Biochemist: The target is chorismate mutase: MRPFSLVALAALSLAGCTTTSTDSPALAPLLDAIEQRLSLAEDVALHKWDQGQPVQATQREQQVLAHVRAAAPAYGLTPQRAEAFFADQIEANKLVQYTLLSRWHRQGVAPDTPRQDLQQQLRPQLDRLQATLLGQLATFEQQPPRACAARLADALASRPVDNLTRNALIRATGQLCDKP

The starting antibody Fv, with heavy (HC) and light (LC) chains each numbered sequentially, is: VH: EVQLQESGPSLVKPSQTLSLTCSVTGDAIFGDSSSWIRKFPGNKLEYMGYIRFSGVASYHPSLKSRISITRDTSKNQHYLQLSSVTTEDTATYYCANGNGRYWGEGTLVTVSA VL: DIVLTQSPATLSVTPGDSVSLSCRASQSVSKKLHWYQQKSHESPRLLIKYAKDLLSGIPSRFSGSGSGTDFTLSINSVETEDFGMYFCQQSGGSPATFGGGTKLEIK

Structure prediction before any mutation:
Amino acid sequence: MRPFSLVALAALSLAGCTTTSTDSPALAPLLDAIEQRLSLAEDVALHKWDQGQPVQATQREQQVLAHVRAAAPAYGLTPQRAEAFFADQIEANKLVQYTLLSRWHRQGVAPDTPRQDLQQQLRPQLDRLQATLLGQLATFEQQPPRACAARLADALASRPVDNLTRNALIRATGQLCDKP
Amino acid sequence: EVQLQESGPSLVKPSQTLSLTCSVTGDAIFGDSSSWIRKFPGNKLEYMGYIRFSGVASYHPSLKSRISITRDTSKNQHYLQLSSVTTEDTATYYCANGNGRYWGEGTLVTVSA
Amino acid sequence: DIVLTQSPATLSVTPGDSVSLSCRASQSVSKKLHWYQQKSHESPRLLIKYAKDLLSGIPSRFSGSGSGTDFTLSINSVETEDFGMYFCQQSGGSPATFGGGTKLEIK
């Protein structure tokens, strides 16, 4: 009876399981910060609903990207990397806004709850999150995981969030695993 | 085609915590505010509070120290917890969505020793 | 809290009568005043949003009017199915509040 000589293959498989969380210690904090920014999308959508304004705000989006490009060197990020990341943040936020507005249009009403003021309340929160996100992206860049796409997919699948938020997180990280 | 159903105990002792679940079927909780309303003996309605999609919750000020409204959007459920109940909390409890377009059937909760 | 005062507390009418139910707010709620019907052993049913917007499936004999502090629900030619409680609810201030109700009953 031949002992299973495939024990050596099983040992090789076990060696692959020794990869530690140090491969991606910055991934969870980065996803947390992205999710925090996405949580403001409902309030922005309520503003758009009240004012009858479109979700797309091309000039404002260009201003945000210009500020991000200018701030990037202070974090040790190239302007192009920071811009690509924040373009994804903007598109993910718009995905949430479009989805909520579509539901509200079908119902004929939006949530009938108090609003935050865009200039006095929402904008300062978005500005603080911009700085937080650039810092978290910079930290992530210093120790990117070797199997970035696979690690990201696992992290996204395991987060305790609803399907819209998960899809928005997927959109927000669309270029995260691209080489800088 | 949205349907809501409250579930939980019908009898709770004073000083305990009342815990209710609202299960939503049909078009989901998603993109909506989820609220709890109660009706006292004598037909008085009280809007207890809500939770929005973003997780932002707001409560009636008289309940703020005792109330928690939470949600699990992956299960299409939202929850009411009301602590330190007294006989004054005896009421029919309703969950509602769609800014009042959809209501559960209501569940009578009696607080009695 | 914004107090909503409904009057009269009770209306006794014969089917076919036309009625008006009043709701007065202690401060302006703009148009954020909504009307519910609740029959015995049933959940509240939303009739009107934003003072005058009749919900789909609600009979056209129901209508709403008003803005600010004074609001009216009108039922043109009451039918036997209309008897029950009517509540106004405001969402213009925090917290949202309900009126004390008007009971519509058969004479």

Structural biologist: All structures and binding outcomes here are predictions, not measurements.

Biochemist: Is the HC D32E + LC K32S variant better, worse or a tie?

Structural biologist: Far worse, by prediction. At the start, HC Asp32 forms a salt bridge with target Arg103, and LC Lys32 with target Asp112. Glutamate keeps the charge but reaches further, while serine cannot form a salt bridge. No reliable pose emerges, and either change could be responsible.

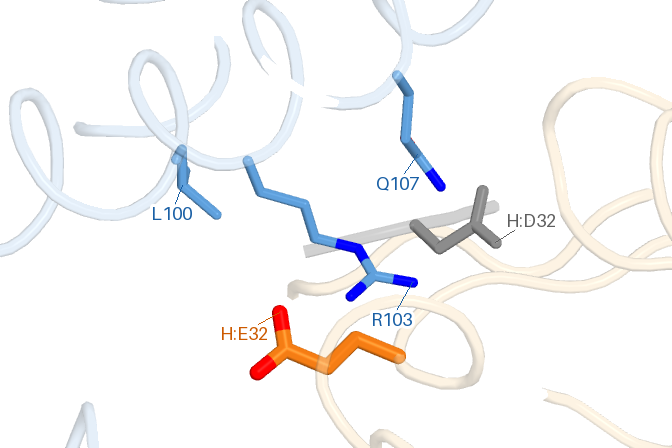
HC D32E on the earlier pose near target Arg103, with the old side chain gray, the new orange and target residues blue. Throughout, dashed lines are the polar contacts of just the one model drawn; the text goes by what most predictions agree on, which may be fewer bonds.

Biochemist: What does HC D32L + HC Y50E do to complex formation?

Structural biologist: It is predicted to be strongly disfavoured, with no settled pose. Leucine cannot pair with the charge of target Arg103, and glutamate replaces a ring that rests against target Thr113 and Pro114. Both losses may matter.

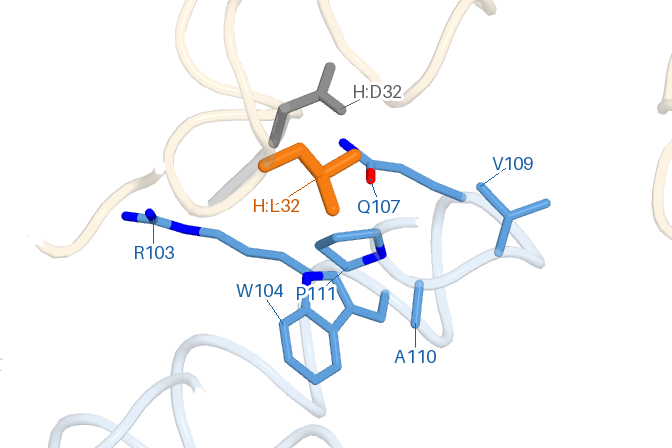
HC D32L near target Arg103, Trp104 and Gln107.

Biochemist: Is binding better after LC Y50W, or not?

Structural biologist: Not better; it is predicted to be about the same. Tryptophan keeps tyrosine's contact with target Asp112 and adds Val109. The larger ring seems tolerated without benefit, so tyrosine stays.

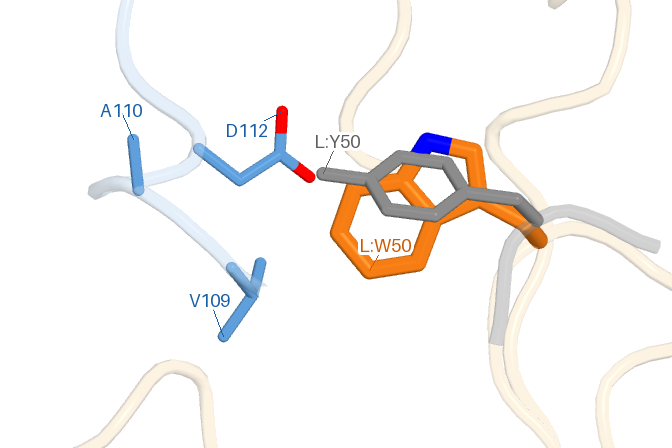
LC Y50W beside target Val109 and Asp112.

Biochemist: Which way does binding move with HC R52M + HC F53I?

Structural biologist: Sharply downward in the prediction. HC Arg52 makes salt bridges to target Glu42 and Asp43, while HC Phe53 lies against target Leu100, Asp162 and Leu164. The variant cannot be placed reliably, plausibly because it gives up both the charge and the ring.

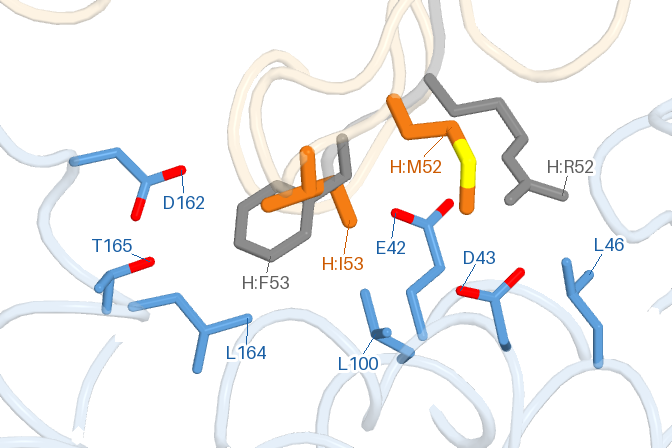
HC R52M + HC F53I near target Glu42, Asp43, Leu100 and Leu164.

Biochemist: What is the expected outcome of HC N99S + LC S91P?

Structural biologist: Diminished binding is expected. HC Asn99 hydrogen-bonds to the target backbone at Ala110 and Asp112, whereas the shorter serine just rests against Val109 and Ala110. LC Pro91 touches target Asp112 but lacks serine's hydrogen bond to it. Losing these bonds to one target loop probably explains the decline.

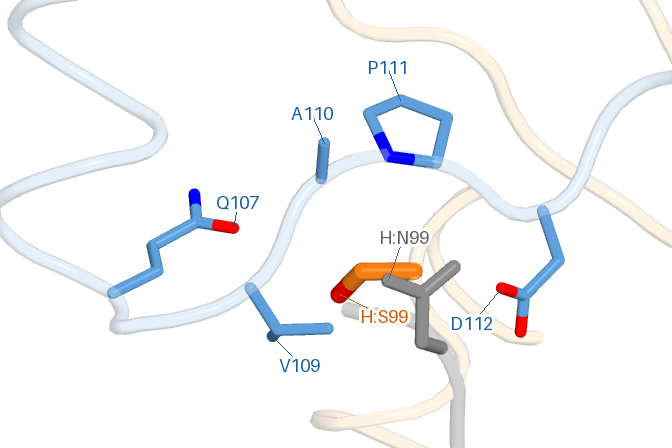
HC N99S beside target Val109, Ala110 and Asp112.

Biochemist: Does HC F53Y sacrifice binding strength?

Structural biologist: No, predicted strength improves, and this becomes the baseline. The ring, in CDR-H2, loses target Leu100 but keeps Asp162 and Leu164. Its new hydroxyl hydrogen-bonds to target Thr165, and its backbone to Glu42. Tyrosine seems to suit this partly polar patch.

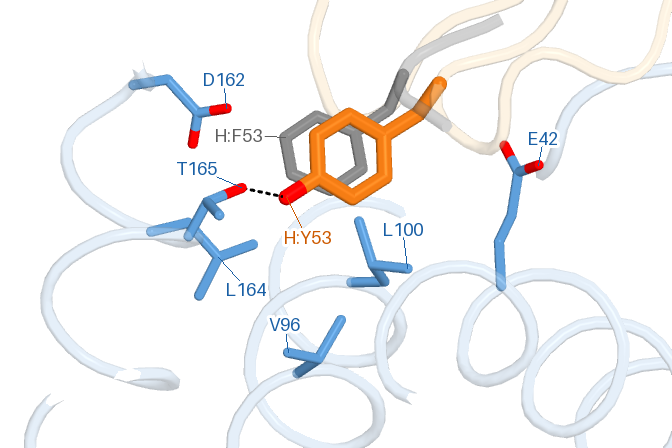
HC F53Y among target Glu42, Asp162, Leu164 and Thr165.

Biochemist: Better, worse or a tie for LC K32R + LC S91E?

Structural biologist: Predicted to be far worse, without a dependable pose. Both original residues engage target Asp112. Arginine preserves the positive charge, but glutamate replaces a hydrogen-bond donor with an acid that may repel the aspartate.

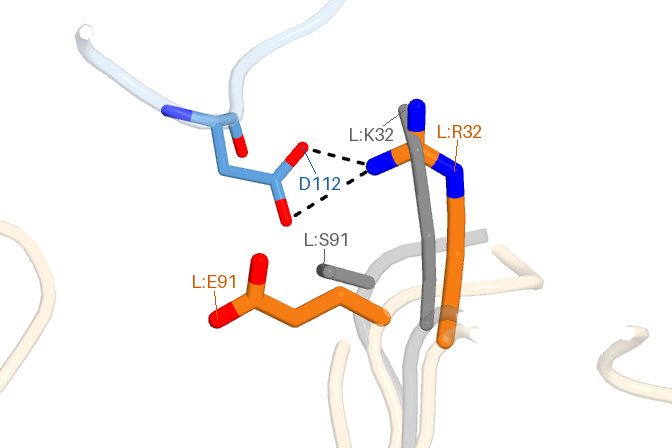
LC K32R + LC S91E around target Asp112.

Biochemist: How does LC Y50F + LC S91N affect complex formation?

Structural biologist: It is predicted to be heavily disfavoured. LC Tyr50, against target Val109 and Asp112 in this baseline, loses its hydroxyl. LC Ser91, bonded to that same aspartate, becomes a bulkier amide. With no trustworthy pose, it is unclear why such modest changes cost so much.

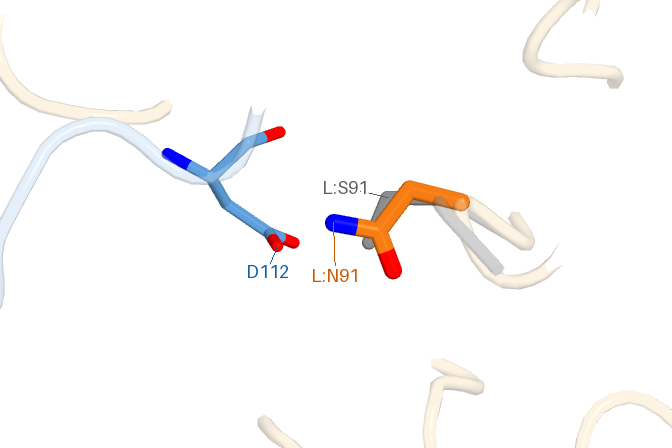
LC S91N on the earlier pose, beside target Asp112.

Biochemist: Is binding better after HC R52K + LC K49W?

Structural biologist: No, it is predicted to be much worse. HC Lys52 keeps the salt bridge to target Asp43 but loses arginine's bridge to Glu42 and hydrogen bonds to Thr113 and the Pro114 backbone. LC Trp49, in the framework, adds contacts with target Val109 and Asp112. Charge alone may not replace arginine's branched head, though tryptophan could also be at fault.

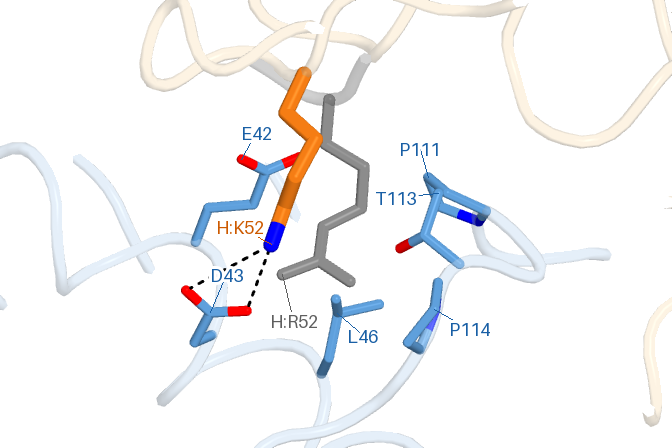
HC R52K near target Glu42, Asp43, Thr113 and Pro114.

Biochemist: Which direction does binding take with HC N99G?

Structural biologist: Steeply downward, as modelled. This CDR-H3 asparagine bonds to the backbone of target Ala110 and Asp112 and leans on Pro111. Glycine only grazes target Val109 and Ala110, suggesting that the amide helps hold this loop.

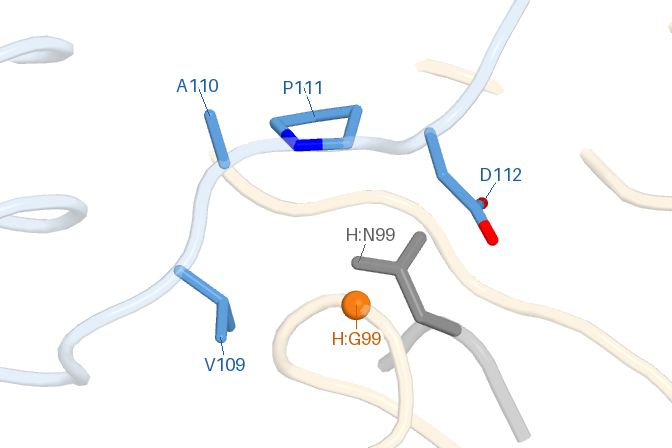
HC N99G beside target Ala110, Pro111 and Asp112.

Biochemist: What should I expect from HC R101Q?

Structural biologist: Greatly diminished binding is predicted, with no convincing pose. HC Arg101 only brushes target Gln107 in the baseline, so its contacts don't explain the loss.

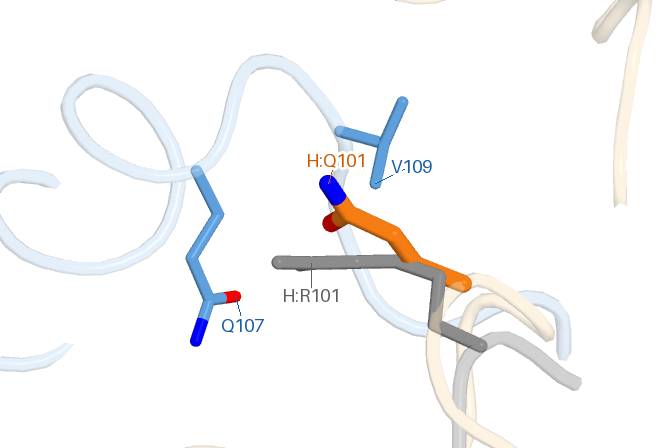
HC R101Q near target Gln107 and Val109.

Biochemist: Does LC K32L + LC A96V cost binding strength?

Structural biologist: No, computed strength improves, and both changes join the baseline. LC Leu32 trades lysine's salt bridge with target Asp112 for packing against Arg115. LC Val96 reaches target Pro114, where alanine has no steady contact. The pose shifts, and HC Gly98 gains a backbone hydrogen bond with target Asp112. Nonpolar contact may outweigh the lost bridge, but neither change can take sole credit.

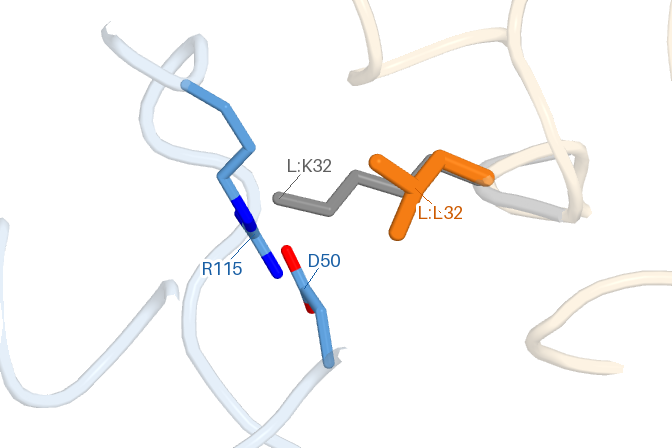
LC K32L near target Asp50 and Arg115, with the old binder laid onto the new pose.

Biochemist: Would you call LC G92H better, worse or a tie?

Structural biologist: Better, by prediction, so it is kept. Glycine scarcely meets target Arg115, whereas histidine makes a backbone-to-backbone hydrogen bond with it. Replacing flexible glycine may steady CDR-L3 in a suitable shape.

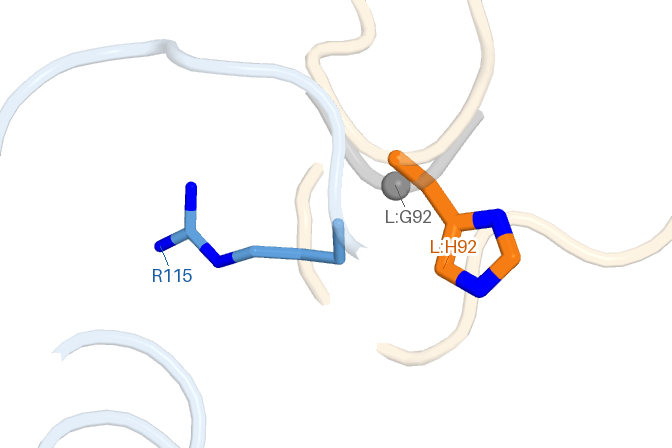
LC G92H beside target Arg115.

Biochemist: What happens to complex formation with HC G31L + LC S91F?

Structural biologist: It is predicted to be favoured, and both are carried forward. HC Gly31 offers target Arg103 a backbone hydrogen bond; leucine instead nestles against Thr99, Arg103 and Leu164. LC Ser91 by now only touches target Asp112, while phenylalanine spans Asp112, Thr113 and Arg115. HC Asp27 also gains a salt bridge to target Arg103. Either larger side chain may help by filling space.

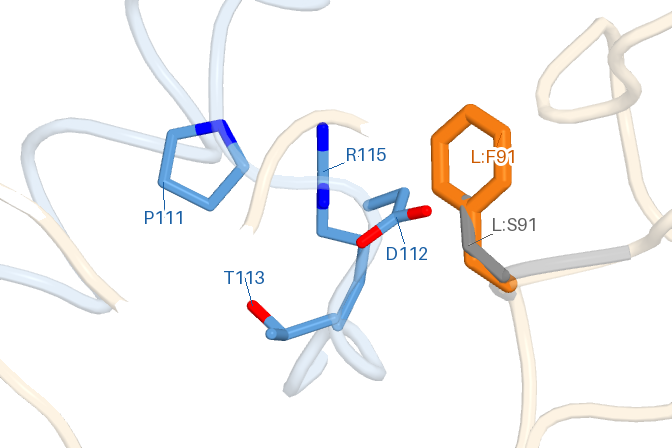
LC S91F near target Asp112, Thr113 and Arg115.

Biochemist: Is binding better after LC F91I, or not?

Structural biologist: It is predicted to be worse. Isoleucine keeps target Asp112 and gains a backbone hydrogen bond with Arg115, but loses the packing against Thr113 and Arg115. A broad ring apparently covers this loop better than a branched side chain.

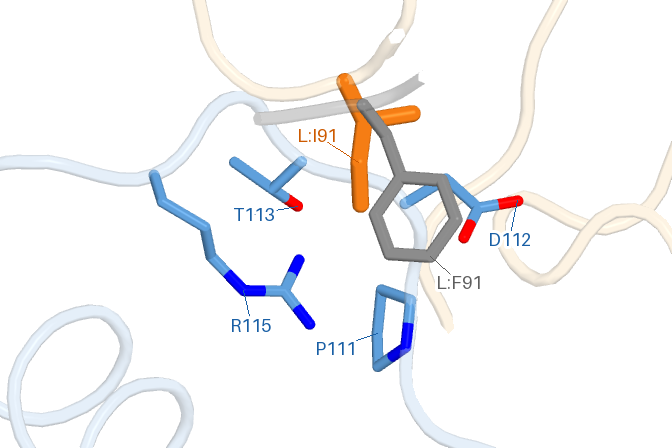
LC F91I near target Asp112, Thr113 and Arg115.

Biochemist: Where does binding move with HC Y50Q?

Structural biologist: Predicted binding stays about flat, so the baseline stands. Tyrosine lies against target Thr113 and Pro114. Glutamine loses the proline contact but hydrogen-bonds to the threonine, perhaps an even trade.

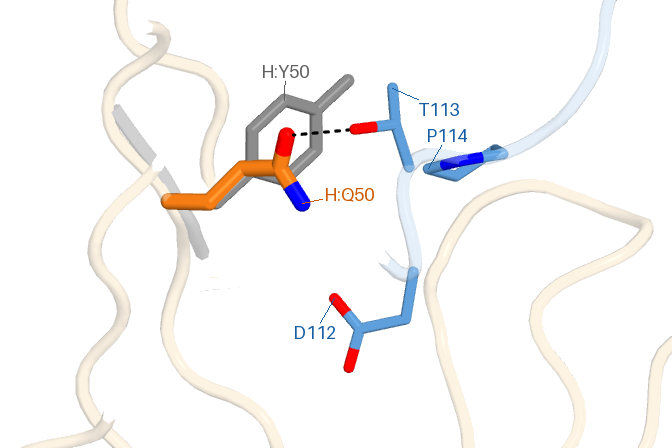
HC Y50Q beside target Thr113 and Pro114.

Biochemist: What is expected of HC A28S + LC F91S?

Structural biologist: Weaker binding is expected. HC Ser28 keeps alanine's backbone hydrogen bond to target Arg103. LC Ser91 retains target Asp112 but loses Thr113 and Arg115. The missing ring is the likelier cause, consistent with the isoleucine variant, though HC A28S may contribute.

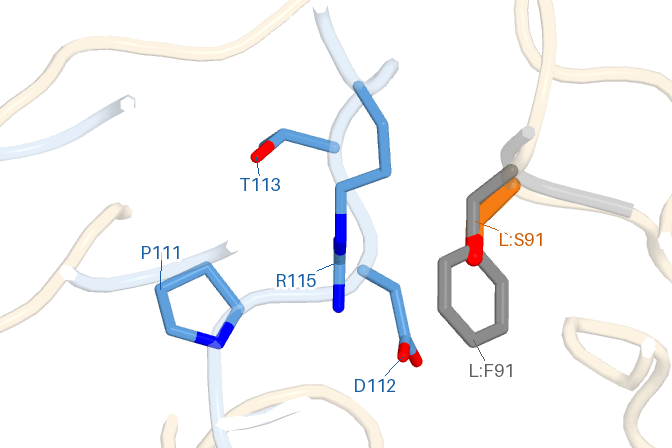
LC F91S near target Asp112, Thr113 and Arg115.

Biochemist: Which design is best overall?

Structural biologist: The one carrying HC G31L + HC F53Y + LC K32L + LC S91F + LC G92H + LC A96V. It is predicted to bind far better than the start, with a confidently modelled interface: VH: EVQLQESGPSLVKPSQTLSLTCSVTGDAIFLDSSSWIRKFPGNKLEYMGYIRYSGVASYHPSLKSRISITRDTSKNQHYLQLSSVTTEDTATYYCANGNGRYWGEGTLVTVSA VL: DIVLTQSPATLSVTPGDSVSLSCRASQSVSKLLHWYQQKSHESPRLLIKYAKDLLSGIPSRFSGSGSGTDFTLSINSVETEDFGMYFCQQFHGSPVTFGGGTKLEIK

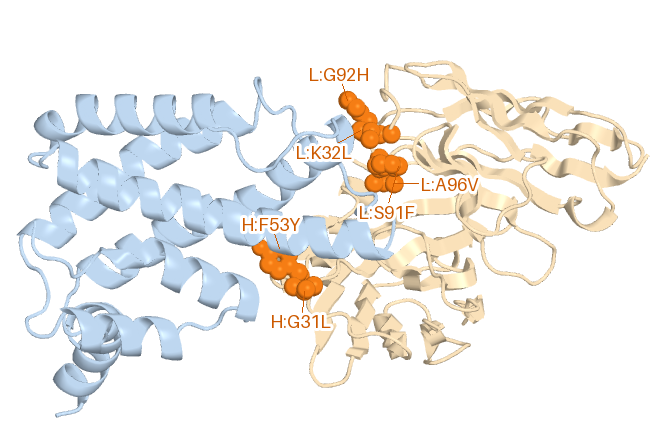
The final complex, with the target pale blue, the binder pale orange and changed side chains as orange spheres.

Biochemist: So what does this target want from a binder?

Structural biologist: The predictions favour polar anchors with close packing around them. On the target's helices, Glu42 and Asp43 pair with HC Arg52, and target Arg103 with HC Asp27 and HC Asp32. HC Tyr53 and HC Leu31 cover the patch around target Leu164.

Along the target's stretch from Gln107 to Arg115, they favour keeping HC Asn99 and HC Arg101, with an aromatic ring at LC 91, a backbone hydrogen bond from LC His92, and nonpolar side chains at LC 32 and LC 96 together. LC 50 tolerates tryptophan, and HC 50 glutamine.

Avoid shrinking HC Asn99, neutralising HC Arg101 or removing the LC Phe91 ring. Replacing HC Arg52 or HC Asp32, or putting an acid beside target Asp112, also looks unfavourable, though that evidence comes only from paired changes.